The target is a DUF2783 domain-containing protein from Alphaproteobacteria, with this sequence: MTNLNTRLLQAHAAGDTKSISALYEEAADAATDDDAAGFFLTHAYVHALEAGLPSVEQLRDRLIKMGRDVPQG

The starting antibody Fv, numbered sequentially along each of VH and VL, is: VH: QVQLVQSGAEVKKPGSSVKVSCKASGGTFRYVMISWVRQAPGQGLEYLGEVLSFSPITNYNKKFKGRVTITADKSTSTAYMELSSLRSEDTAVYYCARHDILDFNGLRELDYWGQGTMVTVSS VL: DVVMTQSPLSLPVTLGQPASISCRSSQSLLGFFDLNGLNWFQQRPGQSPRRLIYKASNRSSGVPDRFSGSGSGTDFTLKISRVEAEDVGVYYCMQGLHTPPTFGQGTKLEIK

Here is the predicted structure of the unmutated complex.
Amino acid sequence: MTNLNTRLLQAHAAGDTKSISALYEEAADAATDDDAAGFFLTHAYVHALEAGLPSVEQLRDRLIKMGRDVPQG
Amino acid sequence: QVQLVQSGAEVKKPGSSVKVSCKASGGTFRYVMISWVRQAPGQGLEYLGEVLSFSPITNYNKKFKGRVTITADKSTSTAYMELSSLRSEDTAVYYCARHDILDFNGLRELDYWGQGTMVTVSS
Amino acid sequence: DVVMTQSPLSLPVTLGQPASISCRSSQSLLGFFDLNGLNWFQQRPGQSPRRLIYKASNRSSGVPDRFSGSGSGTDFTLKISRVEAEDVGVYYCMQGLHTPPTFGQGTKLEIK
Repeated sequence: MTNLNTRLLQAHAAGDTKSISALYEEAADAATDDDAAGFFLTHAYVHALEAGLPSVEQLRDRLIKMGRDVPQG
Repeated sequence: QVQLVQSGAEVKKPGSSVKVSCKASGGTFRYVMISWVRQAPGQGLEYLGEVLSFSPITNYNKKFKGRVTITADKSTSTAYMELSSLRSEDTAVYYCARHDILDFNGLRELDYWGQGTMVTVSS
Repeated sequence: DVVMTQSPLSLPVTLGQPASISCRSSQSLLGFFDLNGLNWFQQRPGQSPRRLIYKASNRSSGVPDRFSGSGSGTDFTLKISRVEAEDVGVYYCMQGLHTPPTFGQGTKLEIK
């Protein structure tokens, strides 16, 4: 069974920037809280920007929604 | 040579706000995360939040959510931290620090720090 | 939040002798690529923190090789093989894997 860490290492070794961004998004989806999810989504977004991927706008929208939907403390 | 230079010391009354700046030079301001960390006198270090250098995307420590606003202005390579509704326990040195997000593996490493900004809250 | 516990909190050392600081985390810091998200910082009197070690064992640029880091998972150690006068200050461990990142209480190193 391939874990996320192994797949991410393989994507980095292969220079597969599309897979790197997708795997960080997967890490965000598996995160146990919204702060961890936001951190990993930021990485997915930055890698998508660097690679010029079509997912950039979707990732940006996810990050903005997380920031806007958090109750005032 | 990466440098982070912060704005000067501030003295504030309870209930007011403070805004601290952090200007980056000597390296790229693109694809970095600017983090804010504070240190009360004689105490340890506490994370407040972070911002992407090129986007309004932020992540906050929920302990400070609602009182802290962190922004970045890529045209001036400057990040800002604003803390509102100040209390005496907010008296601290406030630091900015950074890490390069593209050379990153899901970790915060804070490789460069600003000189710190003393914020004193007293009546 | 992940709790970082340092030991000792006060460390008087004779010049030229070794020093060792322990850091324990309440959760594993083993992250991507089996890399530990554990950093060590030095704060000299009146200065901002300076990163010494990242990923548990990697020295930052310009850090003398008398500083070394070790450990994995939850137990980590910073060692100074031969303490010099310039090493006086407070040392902090920090975990950067879990959100929010958290710091140990600090260890004050003094020359006796």

All the structures and effects here come from computation, and none from experiment.

Our first mutant has three swaps in VH: leucine in place of Ser53, asparagine in place of Asp100 and phenylalanine in place of Leu107. Together they are predicted to be neutral. Of the original residues, only VH Leu107 even grazes the target, at Phe39, so there may be little to lose. The parent sequence, meaning our best so far, stays as it is.

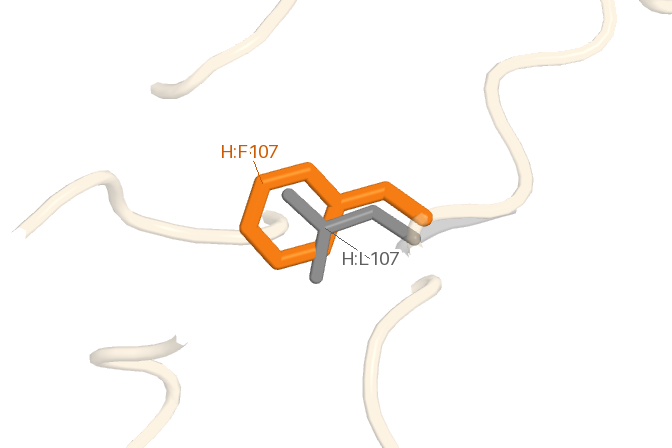
Phenylalanine in place of VH Leu107, with no target residue near enough to draw; close-ups show old side chains in gray, new ones in orange and target residues in blue. Throughout, dashed lines are the polar contacts of just the one model drawn; the discussion ignores those that don't recur across predictions.

Next come serine in place of VH Ile101, methionine in place of VH Leu107 and asparagine in place of VL Gly31. Predicted affinity is lower. VH Ile101 rests against the target's His43 and Val46, while the other two hardly reach the target. That makes the isoleucine our suspect, though the mutant has no reliable structure to check.

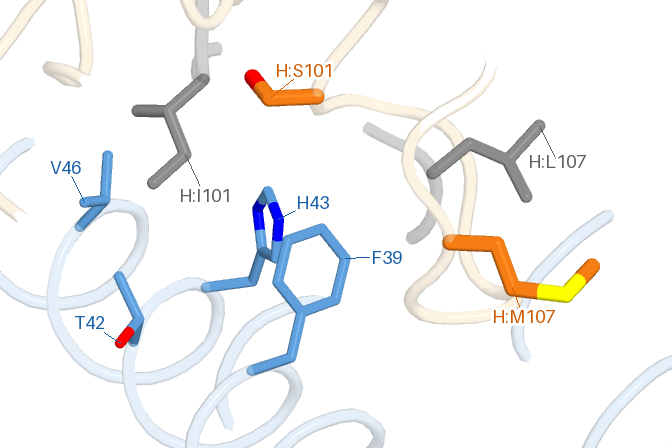
Serine in place of VH Ile101 and methionine in place of VH Leu107, with target Phe39, Thr42, His43 and Val46.

Now take leucine in place of VL Phe32. Predicted affinity is about the same. The ring, in CDR-L1, lies among target Leu4, Leu8, Ala27 and Phe40. Leucine plausibly suits such greasy surroundings too, but its placement is uncertain, and we keep the phenylalanine.

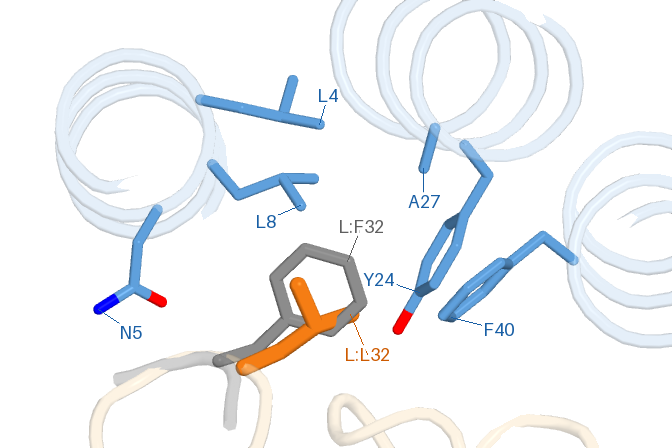
Leucine in place of VL Phe32, with target Leu4, Leu8, Ala27 and Phe40.

Serine in place of VH Ile101, this time alone, is predicted to destabilize the complex. So this CDR-H3 swap needs no help to do harm. We lack a trustworthy model of it, but a small polar side chain presumably cannot cover target His43 and Val46 as isoleucine does.

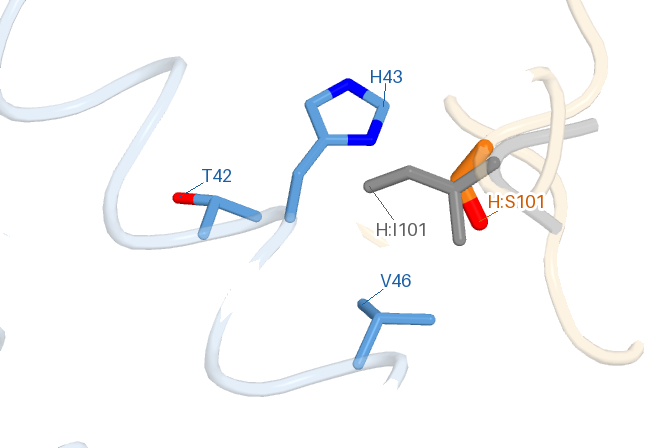
Serine in place of VH Ile101, with target Thr42, His43 and Val46.

The next mutant puts threonine in place of Leu52, phenylalanine in place of Ser55 and asparagine in place of Leu102, all in VH. It is expected to hurt. In the parent sequence, VH Leu52 meets target Thr42, Tyr45 and Val46, VH Leu102 meets Val46 and Glu50, and the serine just brushes Tyr45. Making both leucines polar may cost hydrophobic contact around Val46, although the new geometry is unresolved.

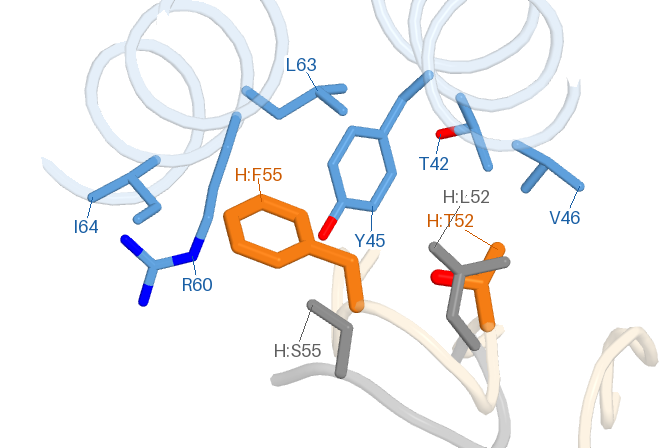
Phenylalanine in place of VH Ser55 and threonine in place of VH Leu52, overlaid on the parent's pose, with target Thr42, Tyr45, Val46 and Arg60.

Consider leucine in place of VH Ser55, lysine in place of VH Arg108 and methionine in place of VL Phe32. The set is predicted to be deleterious. The arginine lies against target Phe39 and the VL ring against the patch around target Leu8, so either site could be disturbed. Without a dependable structure, we cannot say which.

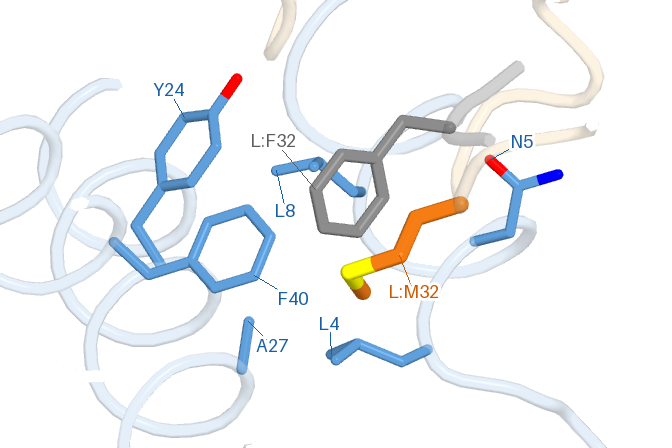
Methionine in place of VL Phe32, overlaid on the parent's pose, with target Leu8, Tyr24, Ala27 and Phe40.

With tryptophan in place of VH Ser55, leucine in place of VH Arg108 and tyrosine in place of VL Asp34, predicted affinity is lower. The aspartate's hydrogen bond to target Asn5 is at risk, as is the arginine's contact with Phe39, and tryptophan brings bulk near Tyr45. These remain possibilities, since the mutant cannot be placed with confidence.

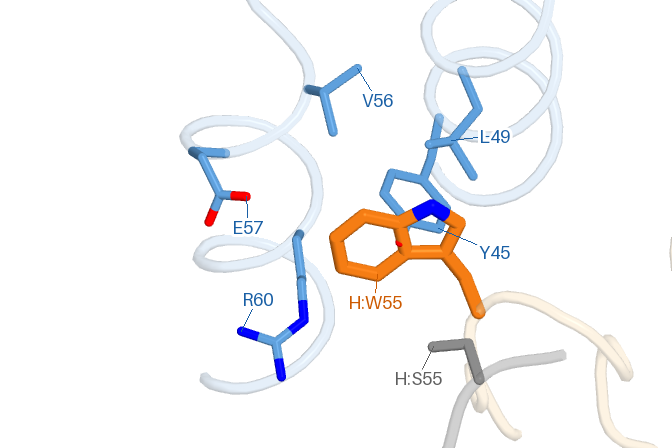
Tryptophan in place of VH Ser55, overlaid on the parent's pose, with target Tyr45, Leu49 and Arg60.

Now we have phenylalanine in place of VH His99, serine in place of VH Phe104 and methionine in place of VL Phe33. Predicted affinity is much higher, and this becomes the parent sequence. VH Phe99 packs against target Phe39, which the histidine only skimmed. VH Ser104 sits near target His43, replacing a ring that scarcely reached Tyr24. VL Met33 preserves the backbone hydrogen bond to target Asn5 and the contacts with Leu8, Leu9 and His12.

Elsewhere, VH Met33 also settles against target Phe39, VH Ser55 hydrogen-bonds to Asp69, and VH Lys62 forms a salt bridge with Asp35. Fuller burial of Phe39 is an attractive explanation, but no single swap can claim the gain.

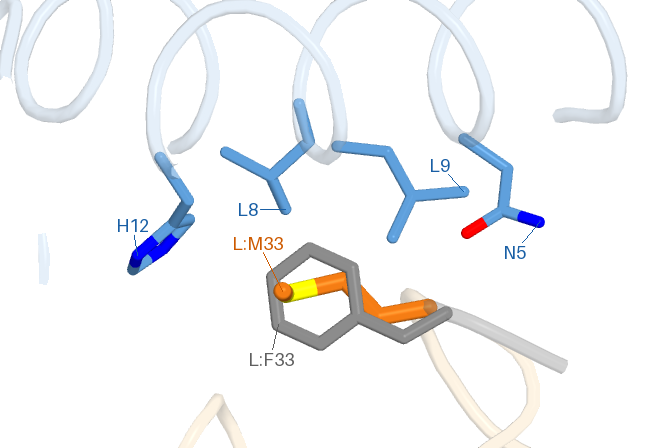
Methionine in place of VL Phe33, with target Asn5, Leu8, Leu9 and His12.

On this background we return to leucine in place of VL Phe32. It is predicted to be beneficial, and we carry it forward. Leucine keeps target Leu8, Tyr24, Ala27 and Phe40 and lets go of Leu4. Meanwhile VH Ser55 gains contact with target Tyr45, VH Phe54 loses Tyr45 and Val46, and VH Met33 loses Phe39. Those shifts don't readily explain the gain. Notice, though, that this swap was neutral before: its effect depends on the surrounding sequence.

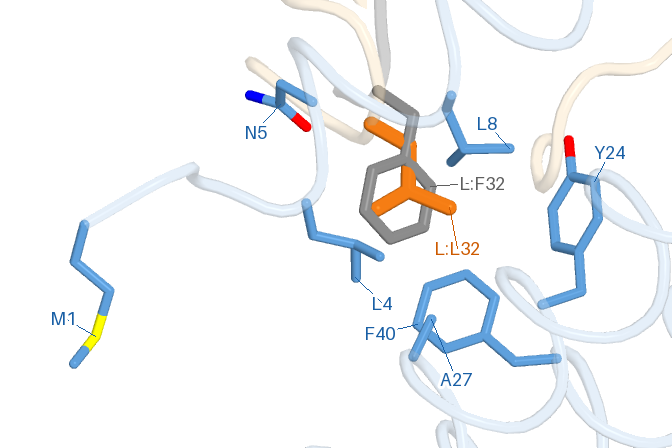
Leucine in place of VL Phe32, with target Leu4, Leu8, Tyr24, Ala27 and Phe40.

Arginine in place of VH Ile101 is predicted to destabilize the complex severely. It still reaches target His43 and Val46, adds Phe39 and Thr42, and even makes hydrogen bonds. However, VH Ser104 and the backbone of VH Gly106 both lose their hydrogen bonds to His43. A long, charged side chain probably unsettles the loop here, and its own extra contacts don't compensate.

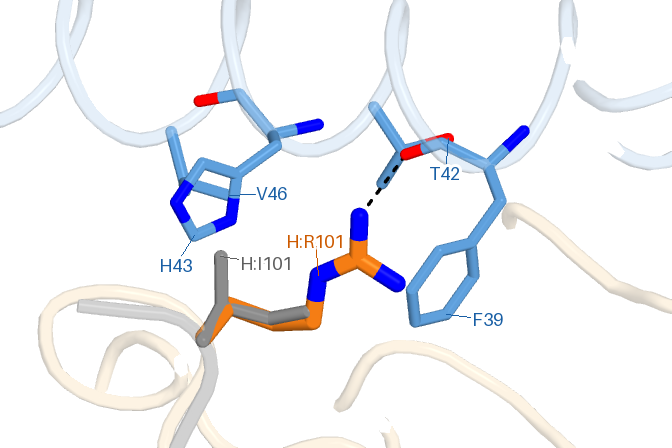
Arginine in place of VH Ile101, with target Phe39, Thr42, His43 and Val46.

Next are leucine in place of VH Tyr31, glutamine in place of VH Arg108 and isoleucine in place of VL Leu32. Predicted affinity is far lower. The tyrosine spanned target Val46, Leu49 and Glu50, whereas leucine reaches only Val46. Glutamine maintains contact with target Phe39. VL Ile32 touches target Leu4 and Leu8 but gives up Tyr24, Ala27 and Phe40, perhaps because it branches closer to the backbone. Thinner packing at both sites could account for the drop.

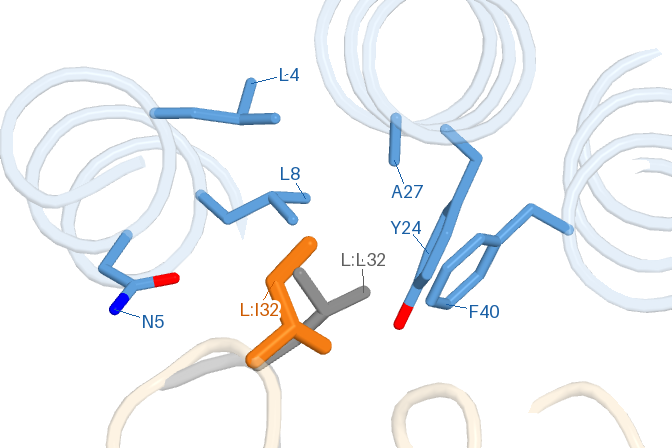
Isoleucine in place of VL Leu32, with target Leu4, Leu8, Tyr24, Ala27 and Phe40.

Within VH, take valine in place of Phe54, methionine in place of Ile57 and asparagine in place of Gly106. These are expected to make little difference, so the parent sequence stands. Valine mostly withdraws from target Leu49. Methionine keeps target Leu63 and adds Gly38, but sheds the isoleucine's other contacts. Asparagine picks up target Phe39 and Phe40 while holding the backbone bond to His43. Gains and losses may simply cancel.

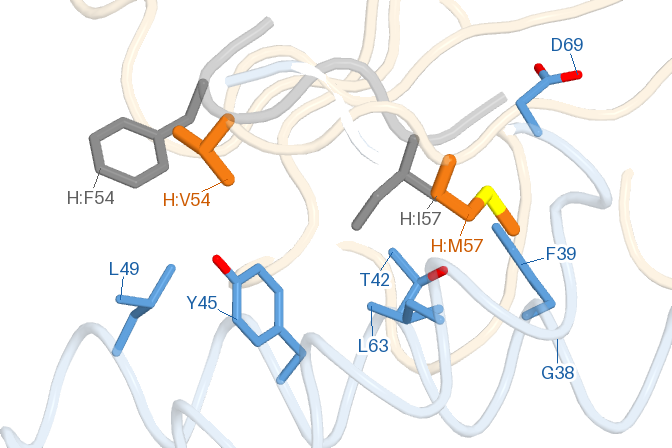
Methionine in place of VH Ile57 and valine in place of VH Phe54, with target Gly38, Tyr45, Leu49 and Leu63.

Then we have glutamate in place of VH Ser55, glutamate in place of VL Asp34 and phenylalanine in place of VL Thr99. The combination is predicted to stabilize the complex, and all three enter the parent sequence. VH Glu55 trades the serine's hydrogen bond to target Asp69 for one to Tyr45 and a salt bridge with Arg60. The VL positions keep their partners, with Glu34 only just reaching target Asn5 and Phe99 lying against Asp35. The new charge pair is the likeliest contributor, though it isn't tested alone.

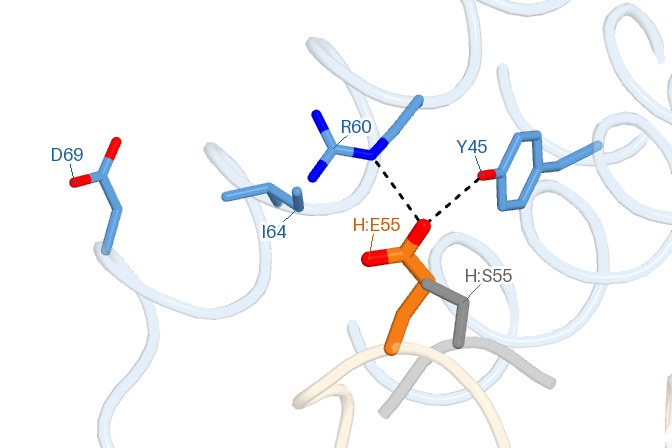
Glutamate in place of VH Ser55, with target Tyr45, Arg60, Ile64 and Asp69.

Another VH mutant has methionine in place of Phe54, alanine in place of Phe99 and proline in place of Gly106. It is predicted to be neutral and isn't kept. Methionine retains only target Leu49, and alanine loses Phe39. Proline, lacking a backbone NH, gives up the bond to target His43 but nestles against Tyr24, Phe39, Phe40 and His43. Either that makes up for the missing rings, or they matter less than their contacts suggest.

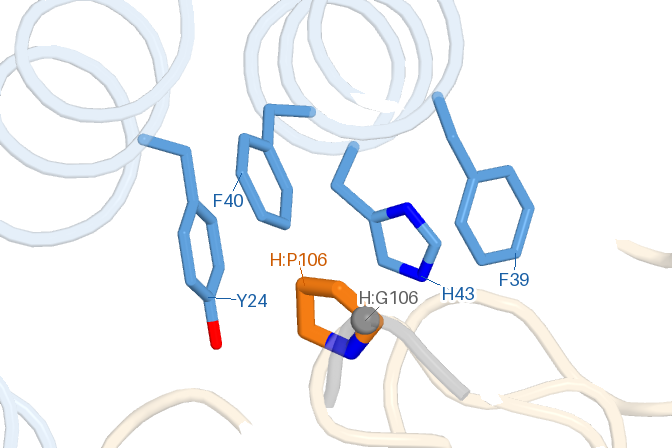
Proline in place of VH Gly106, with target Tyr24, Phe39, Phe40 and His43.

Now consider tryptophan in place of VH Glu55, tyrosine in place of VH Asn59 and asparagine in place of VL Leu32. This is expected to hurt badly. Tryptophan touches target Arg60 but cannot pair with its charge, and the bond to Tyr45 goes. Polar VL Asn32 retains only target Leu8 from its hydrophobic patch. The tyrosine exchanges a hydrogen bond to target Asp35 for bonds to Thr42 and the backbone of Gly38 and Phe39, apparently without offsetting the damage.

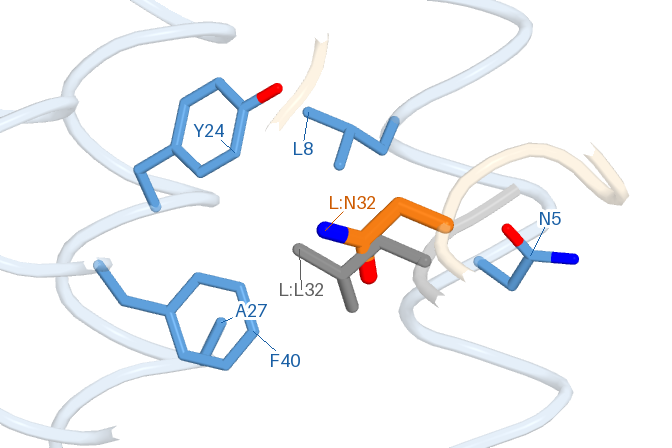
Asparagine in place of VL Leu32, with target Leu8, Tyr24, Ala27 and Phe40.

With valine in place of VH Phe54, valine in place of VH Ile57 and glycine in place of VH Asn105, predicted affinity is essentially unchanged, and the parent sequence stays. VH Val54 makes only glancing contact, VH Val57 keeps target Leu63 but loses Ile64, and position 105 is marginal either way. VH Leu52 regains target Val46, which may soften the loss of the ring.

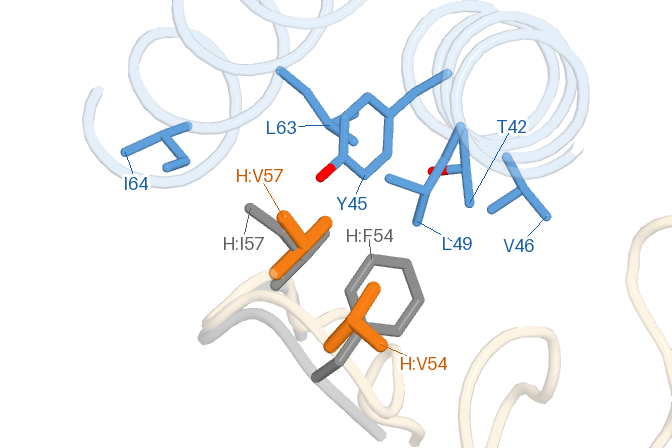
Valine in place of both VH Ile57 and VH Phe54, with target Tyr45, Val46, Leu49, Leu63 and Ile64.

The best design overall therefore carries Glu55, Phe99 and Ser104 in VH, and Leu32, Met33, Glu34 and Phe99 in VL. Its interface is modelled with confidence, and its predicted affinity is far higher than at the start. Here is its sequence: VH: QVQLVQSGAEVKKPGSSVKVSCKASGGTFRYVMISWVRQAPGQGLEYLGEVLSFEPITNYNKKFKGRVTITADKSTSTAYMELSSLRSEDTAVYYCARFDILDSNGLRELDYWGQGTMVTVSS VL: DVVMTQSPLSLPVTLGQPASISCRSSQSLLGLMELNGLNWFQQRPGQSPRRLIYKASNRSSGVPDRFSGSGSGTDFTLKISRVEAEDVGVYYCMQGLHFPPTFGQGTKLEIK

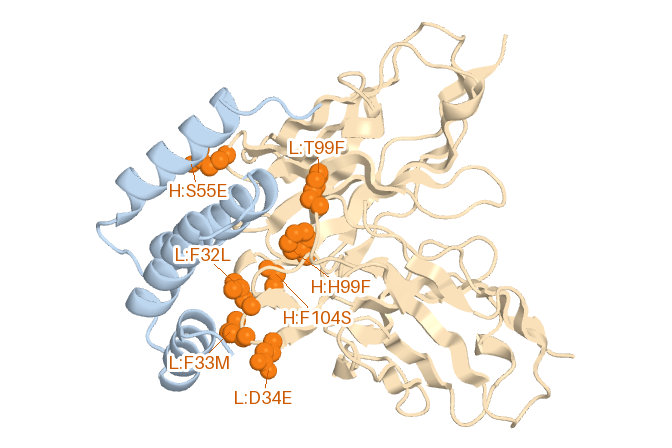
The whole final complex, with the target in pale blue, the binder in pale orange and side chains that differ from the start as orange spheres.

So what does this target want? The predictions favor hydrophobic cover for its helices. The clearest case is isoleucine at VH 101, over target His43 and Val46, with VH Tyr31 and Leu102 extending that cover toward Glu50. At VL 32, leucine is favored in the improved background, against target Leu8, Tyr24, Ala27 and Phe40, with VL Met33 alongside. VH Met33, Phe99 and Arg108 surround target Phe39, though the ring at VH 99 may be replaceable.

The favored polar contacts, each supported only by combined swaps, are glutamate at VH 55 facing target Arg60 and Tyr45, and serine at VH 104 bonding to His43. VH 54, 57 and 106 look more forgiving.

The predictions argue against serine or arginine at VH 101. Less directly, they disfavor isoleucine or asparagine at VL 32, bulky hydrophobic residues at VH 55, polar replacements for VH Leu52 and Leu102, and trimming VH Tyr31. Every mutant that replaces VH Arg108 also fares worse, always alongside other swaps, so keeping it is the cautious choice.